Q: What is the starting design, and how does it sit?

A: It is a nanobody against a HesB/YadR/YfhF-family protein from Caldalkalibacillus, possibly a single domain of it.

Target: MILHVQLEERAKNWLVSKGKMLTVQLLKARGCCGGGPMELTTRLGEPDDPQRFKEIQVDDLRIFVPYHIEQFLKEDELQLKLWGLGPFKSIVVANRVDLF

Starting nanobody: DVQLVESGGGVVQPGGSLRLSCVASGYTSGDYITGWYRQAPGKEREKVAHIFWDGSTIYADSAKGRFTISRDESKNTVYLQMNSLRPEDTAAYYCRAIDADDLRSYWGQGTLVTVSS

Here is the predicted structure of the unmutated complex.
């Protein structure tokens, strides 16, 4: 029902430097590096079809999450962390459950 | 609107077999993930098996080697073949479909499986 977004400080600071908008997506697998047939990922910016997403404000950041995403998260919580090095940094969902 | 109707539940002796059916109607265009869940009295509902739009399958540890999920696209039906049944398999079994695009989830009414001597 109510989704709580937790964004670690490193991730907040990084996202500020990248335009303050993040879209969380559950996408069909593309046959590479992702493991199952569905992959929970993020990208910078607004979603292409905003009607399928709800916007959650975290400080001055705008986080777009798909409706119904709670069924794939532990305890109705979205935990976001910064991962990677140099130009290969991205925000990851830290609390996903085994989807299937 | 997607509707799912389960059938095939019943009473069976240990070691027996049952095949559950889940007939779907109202699918819109797009891909769906269909799965079976079960809930025994006093327990939380748990995953049993899933079949994806590309035919791939995933099984819970409790089902591996004994249960098989399959699909007949011409009948819009997903099956759960349950072999070597044990008393601990006694539960209400529910069919679930998930729209891969908008993530909406649809549930059937359930069918009861009782494994007892």
């Amino acid at each position: 029902m109510i989704l709580h977004v937790q964004l670690e400080e490193r991730a907040k600071n990084w996202l500020v430097s990248k335009g303050k908008m993040l879209t969380v997506q559950l996408l069909k697998a593309r046959g590479c590096c992702g493991g199952g047939p569905m992959e929970l990922t993020t990208r910078l910016g607004e979603p292409d079809d905003p009607q399928r997403f709800k916007e959650i404000q975290v400080d001055d950041l705008r986080i777009f999450v798909p409706y119904h995403i709670e069924q794939f998260l532990k305890e109705d919580e979205l935990q976001l962390k910064l991962w990677g090095l140099g130009p290969f940094k991205s925000i990851v969902v830290a609390n996903r459950v085994d989807l299937f | 609107d997607v509707q799912l109707v389960e059938s095939g539940g019943g009473v069976v002796q240990p070691g027996g077999s049952l095949r559950l059916s889940c007939v779907a109607s109202g699918y819109t265009s797009g891909d769906y993930i269909t799965g079976w869940y079960r809930q025994a009295p006093g327990k939380e509902r748990e995953k049993v098996a899933h079949i994806f739009w590309d035919g791939s399958t995933i099984y819970a540890d409790s089902a591996k080697g004994r249960f098989t999920i399959s699909r007949d696209e011409s009948k819009n039906t997903v099956y759960l073949q349950m072999n070597s049944l044990r008393p601990e398999d006694t539960a209400a079994y529910y069919c679930r479909a998930i729209d891969a695009d908008d993530l909406r989830s649809y549930w059937g009414q359930g069918t009861l499986v009782t494994v007892s001597s």

All structures and outcomes here are computed, not measured. Numbering is sequential, not by antibody convention.

The binder's Ile33, Lys47, His50, Phe52, Ile58 and Ile98 surround the target's Phe100. In CDR3, Leu103 rests against the target's Leu26, Pro66 and Phe72, while Asp31 and Asp101 form salt bridges with the target's Lys28.

Q: What does S56P+I98P do?

A: Predicted binding is much weaker, with no reliable pose. Ser56 in CDR2 only grazed the target's Pro37, but Ile98 in CDR3 packed on its Phe100. Either proline could distort its loop.

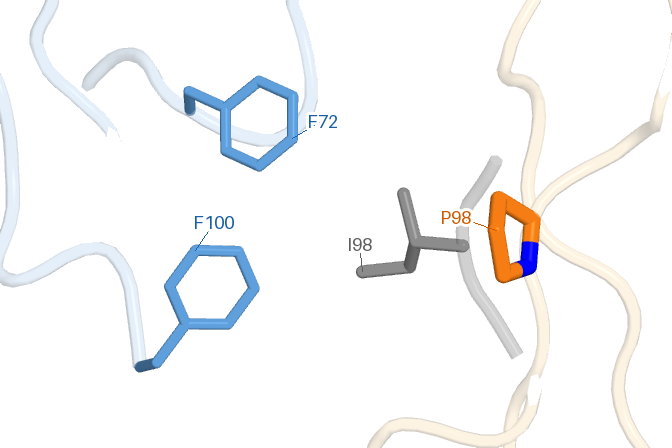
I98P overlaid on the earlier pose near the target's Phe72 and Phe100, with the old side chain gray, the new orange and target residues blue. In every panel, a dashed line is a polar contact in that particular model; the text goes by what most predictions agree on, which may be fewer bonds.

Q: And I58T+S105L?

A: Predicted affinity decreases, and the placement becomes uncertain. Threonine offers less nonpolar surface where Ile58 met the target's Phe100, while leucine replaces a CDR3 serine skimming its Gln71. Either could be responsible.

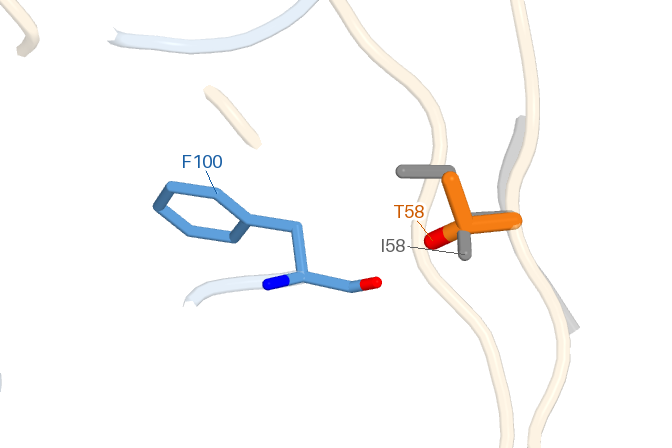
I58T beside the target's Phe100.

Q: How does R96S+R104T fare?

A: The modelled interface deteriorates sharply, leaving no dependable pose. In CDR3, Arg96 hydrogen-bonded to the target's Gln71 and Arg104 lay against its His68. The shorter replacements may not reach.

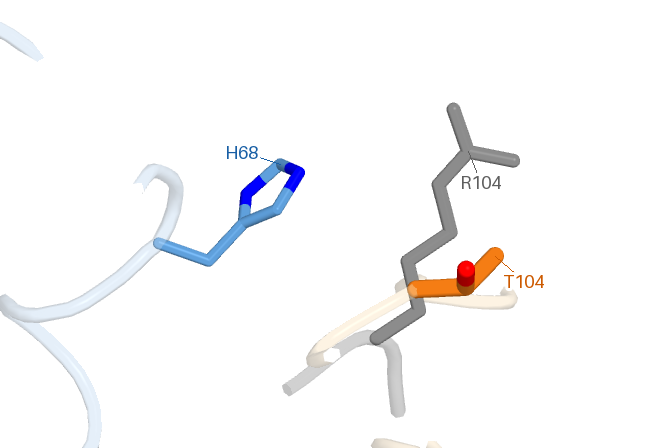
R104T beside the target's His68.

Q: What about W53R+R96F?

A: Predicted affinity falls steeply, and no clear pose emerges. CDR2 loses the ring that covered the target's Lys28, Pro37 and Met38, and phenylalanine cannot make Arg96's hydrogen bond to the target's Gln71.

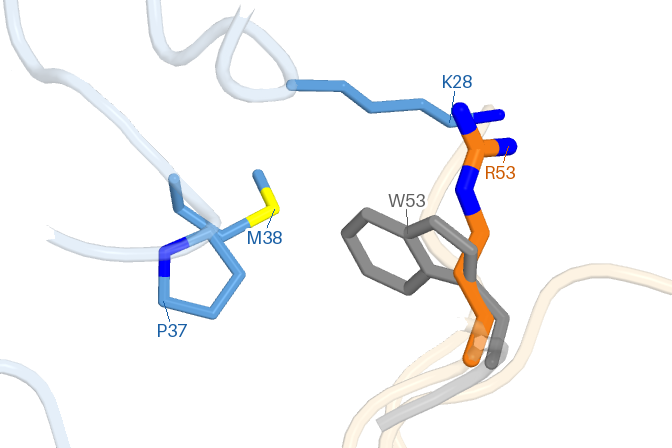
W53R overlaid on the earlier pose near the target's Lys28, Pro37 and Met38.

Q: What follows from H50F+F52L+D102G?

A: Much weaker predicted binding, without a settled pose. His50 and Phe52 both lined the target's Phe100, so reshaping them may spoil that fit. Glycine could also loosen CDR3, where Asp102 made only light contact.

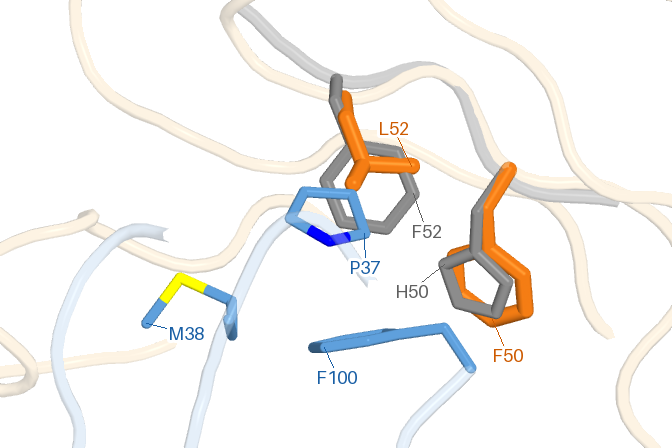
F52L and H50F overlaid on the earlier pose near the target's Pro37, Met38 and Phe100.

Q: And W53Y+D101Y?

A: The modelled interface improves, making this the best design so far. Tyr53 keeps only the target's Met38, and Tyr101 packs on its Arg52. The salt bridges from positions 31 and 101 to the target's Lys28 go, but the binder's Asp99 and Asp102 now engage Arg52 and its Phe52 reaches Met38. These gains may outweigh the losses.

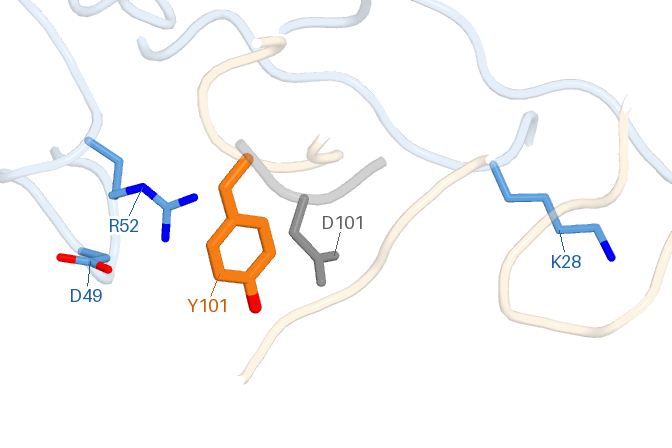
D101Y with the target's Lys28, Asp49 and Arg52.

Q: What does D54S+S56P+L103A do?

A: Predicted binding is far weaker, and the pose is unresolved. Serine cannot keep Asp54's salt bridge to the target's Lys28, and proline constrains CDR2. Alanine probably leaves a gap where Leu103 met the target's Leu26, Pro66, Ile69 and Phe72.

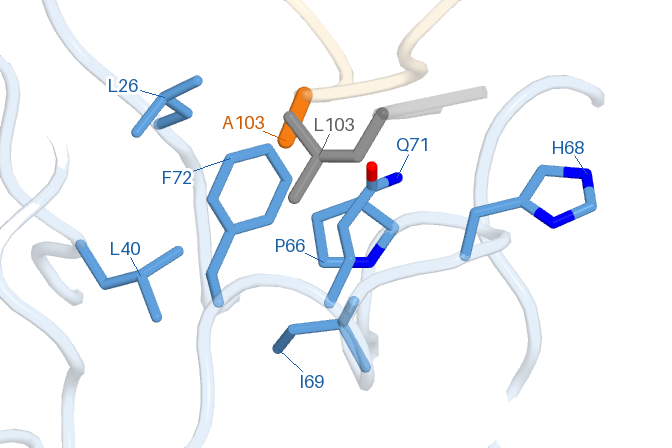
L103A among target residues including Leu26, Pro66, Ile69 and Phe72.

Q: How about A100I?

A: Predicted affinity increases, and the mutation is kept. Ala100 in CDR3 scarcely reached the target's Leu26, whereas isoleucine packs on both Leu26 and Met38. It likely fills spare room on this hydrophobic strand surface.

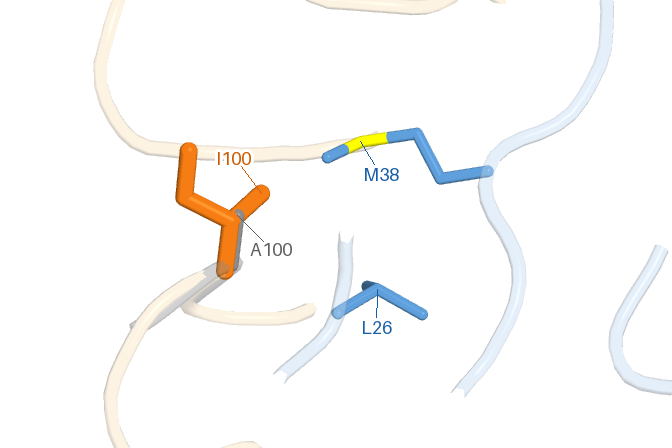
A100I beside the target's Leu26 and Met38.

Q: And R96T+I100V+L103Y?

A: The modelled interface deteriorates greatly, with no trustworthy placement. The binder's Arg96 was only brushing the target's Gln71. Valine trims the new packing at position 100, and tyrosine may crowd Leu103's pocket.

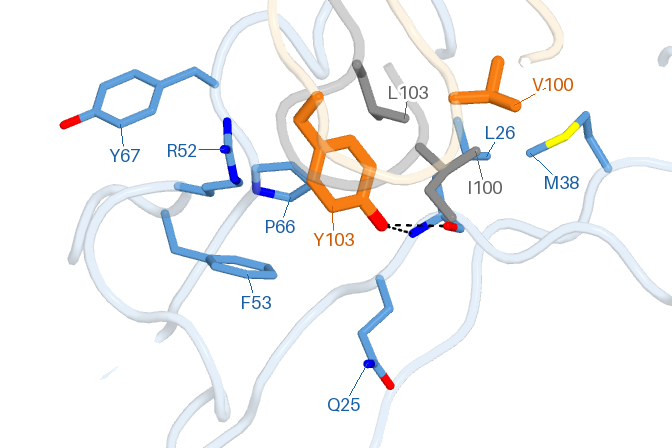
L103Y and I100V near target residues including Leu26, Met38 and Pro66.

Q: What happens with I33W+F52W+I100L?

A: Predicted affinity drops sharply, and the binder finds no clear position. Ile33 in CDR1 and Phe52 both touched the target's Met38 and Phe100, where two tryptophans may not fit. Leucine also reshapes the contact with the target's Leu26.

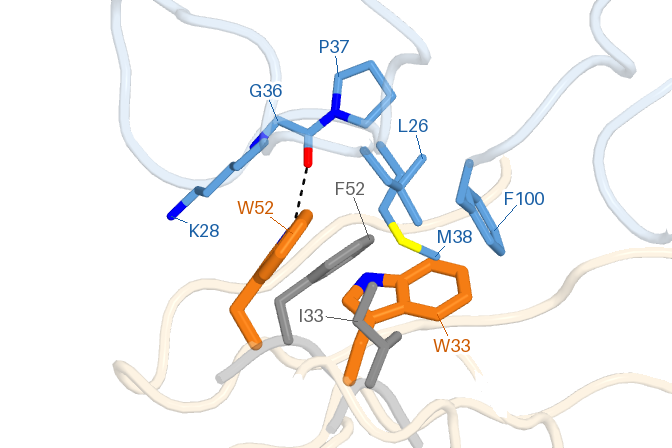
F52W and I33W near target residues including Pro37, Met38 and Phe100.

Q: And Y101N?

A: Predicted binding is much weaker, without a reliable pose. Tyr101 lay against the target's Arg52, a pairing that suits aromatic rings. Asparagine does not substitute here, though that contact alone may not explain so large a loss.

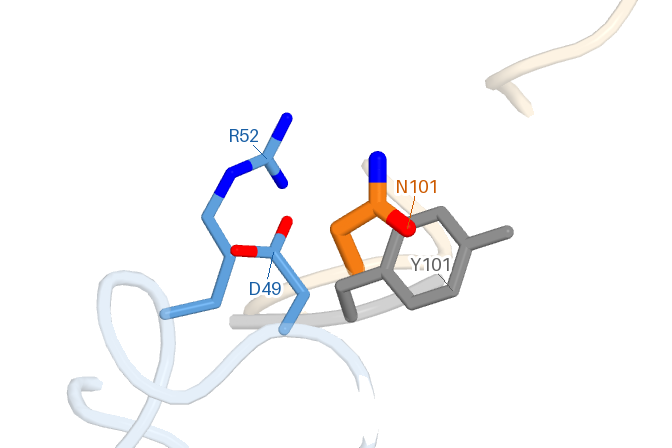
Y101N overlaid on the earlier pose near the target's Asp49 and Arg52.

Q: How does I33Y+L103F fare?

A: The modelled interface deteriorates badly, and its geometry is uncertain. Rigid rings replace aliphatic side chains at the target's Phe100 and in its Leu26–Phe72 pocket. Either site could be overcrowded.

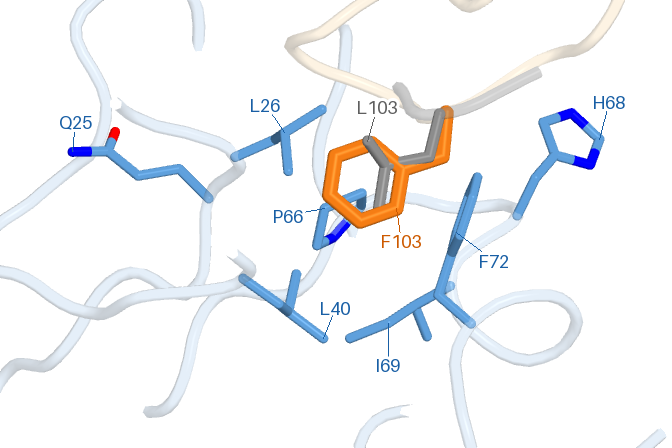
L103F among target residues including Leu26, Pro66, Ile69 and Phe72.

Q: What about S56Y+D99W+R104L?

A: Predicted affinity decreases greatly, with no convincing pose. The mutations remove Ser56's hydroxyl, bonded to the target's Gly36 backbone, Asp99's charge, paired with its Arg52, and Arg104, which lay on its His68. Their effects cannot be separated.

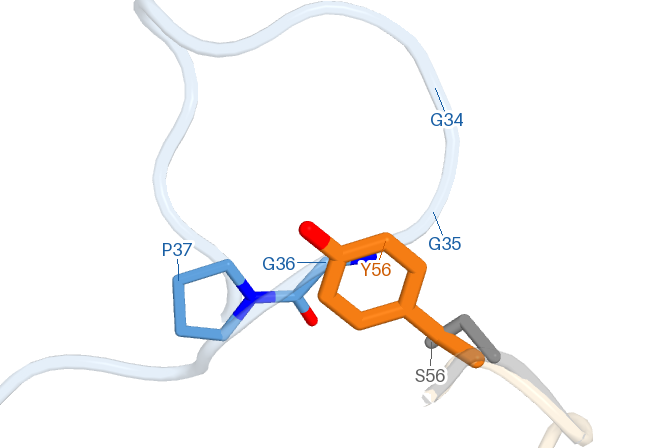
S56Y overlaid on the earlier pose near the target's Gly34, Gly35, Gly36 and Pro37.

Q: And I58E+I98V+L103M?

A: Predicted binding is stronger, so all three carry forward. Met103 gives up the target's His68 and a backbone hydrogen bond to Gln71 but reaches Leu40, perhaps because it is longer and more flexible. Val98 still meets the target's Phe72 and Phe100, while Glu58 mostly releases Phe100. The binder's Arg96 also settles against Phe72.

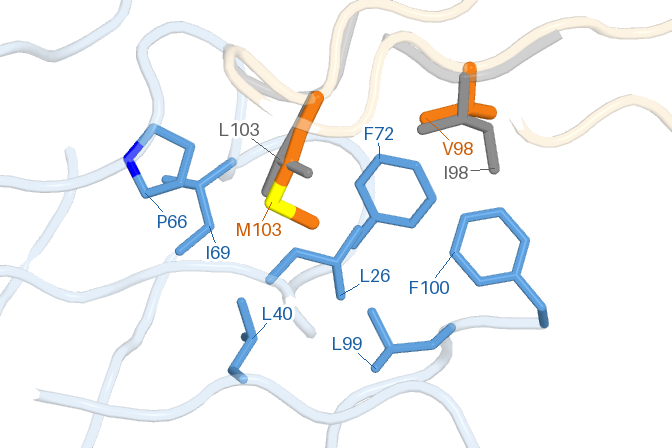
L103M and I98V with target residues including Leu40, Phe72 and Phe100.

Q: What does S56R+R96G+M103Y do?

A: The modelled interface deteriorates severely, with no firm pose. Ser56 had been hydrogen-bonding to the target's Lys28, which arginine might repel. Glycine removes the side chain lying on the target's Phe72, and tyrosine may be too broad for Met103's pocket.

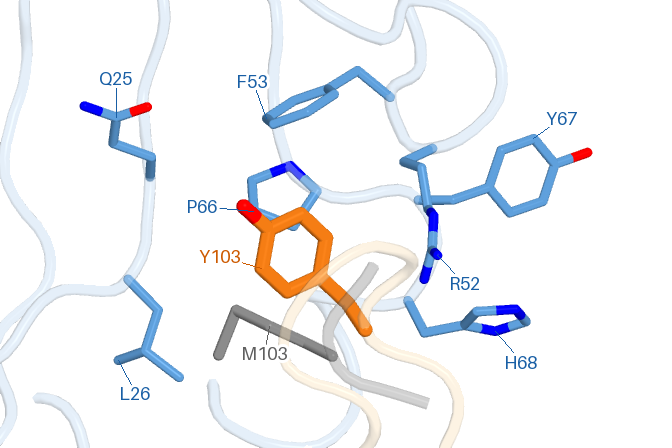
M103Y overlaid on the earlier pose near target residues including Leu26, Phe53 and Pro66.

Q: And I33V+Y53K+Y101S?

A: Predicted affinity increases, giving a new best design so far. Val33 keeps the target's Phe100 but leaves Met38, against which the binder's Ile100 packs. Lys53 makes no lasting contact. Ser101 still meets the target's Arg52, so a ring is not essential there. The contacts do not explain the gain.

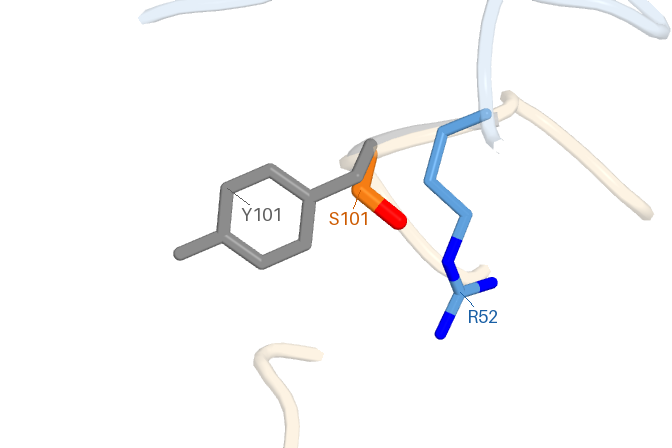
Y101S beside the target's Arg52.

Q: What about M103L?

A: Predicted binding is much weaker, and methionine stays. Leucine regains the target's His68 and the backbone bond to Gln71 but misses Leu40, while the binder's Arg96 and Val98 lose the target's Phe72. This isolated change suggests that hydrophobic packing here outweighs the recovered hydrogen bonding.

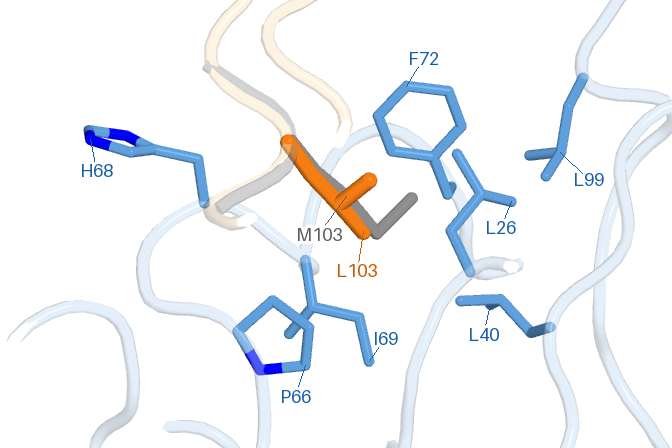
M103L among target residues including Leu26, Leu40, Ile69 and Phe72.

Q: Which design is best overall?

A: The variant combining I33V+Y53K+I58E+I98V+A100I+Y101S+L103M. Its modelled interface is confident, and predicted binding is far stronger than at the start.

Final nanobody: DVQLVESGGGVVQPGGSLRLSCVASGYTSGDYVTGWYRQAPGKEREKVAHIFKDGSTEYADSAKGRFTISRDESKNTVYLQMNSLRPEDTAAYYCRAVDISDMRSYWGQGTLVTVSS

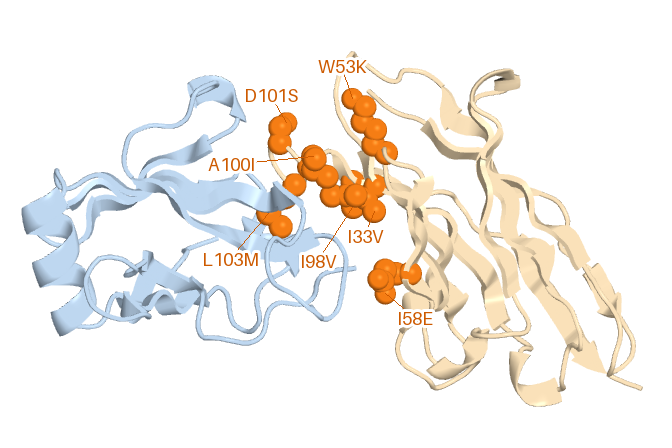
The final complex, with the target pale blue, the binder pale orange and side chains differing from the start as orange spheres.

Q: What does this target want from a binder?

A: The predictions favor fitted hydrophobic packing from CDR3, with the clearest evidence at two positions. Methionine at 103 suits the pocket formed by the target's Leu26, Leu40, Pro66, Ile69 and Phe72, and isoleucine at 100 covers its Leu26 and Met38.

The target's Phe100 is enclosed by the binder's small aliphatic Val33 and Val98, the rings of His50 and Phe52, and framework Lys47. Acidic side chains complement the target's basic residues: Asp99 and Asp102 pair with Arg52, and Asp54 with Lys28. The binder's Arg96 and Arg104 lie against the target's Phe72 and His68, and Ser105 hydrogen-bonds to its Gln71. Binder positions 53 and 58 can be charged, and 101 accepts tyrosine or serine in the designs seen.

The predictions disfavor asparagine at 101 and a return to leucine at 103. They also caution against rings at 33 or 103, alanine at 103, prolines at 56 or 98, and replacing Arg96, although those changes appear only alongside other mutations.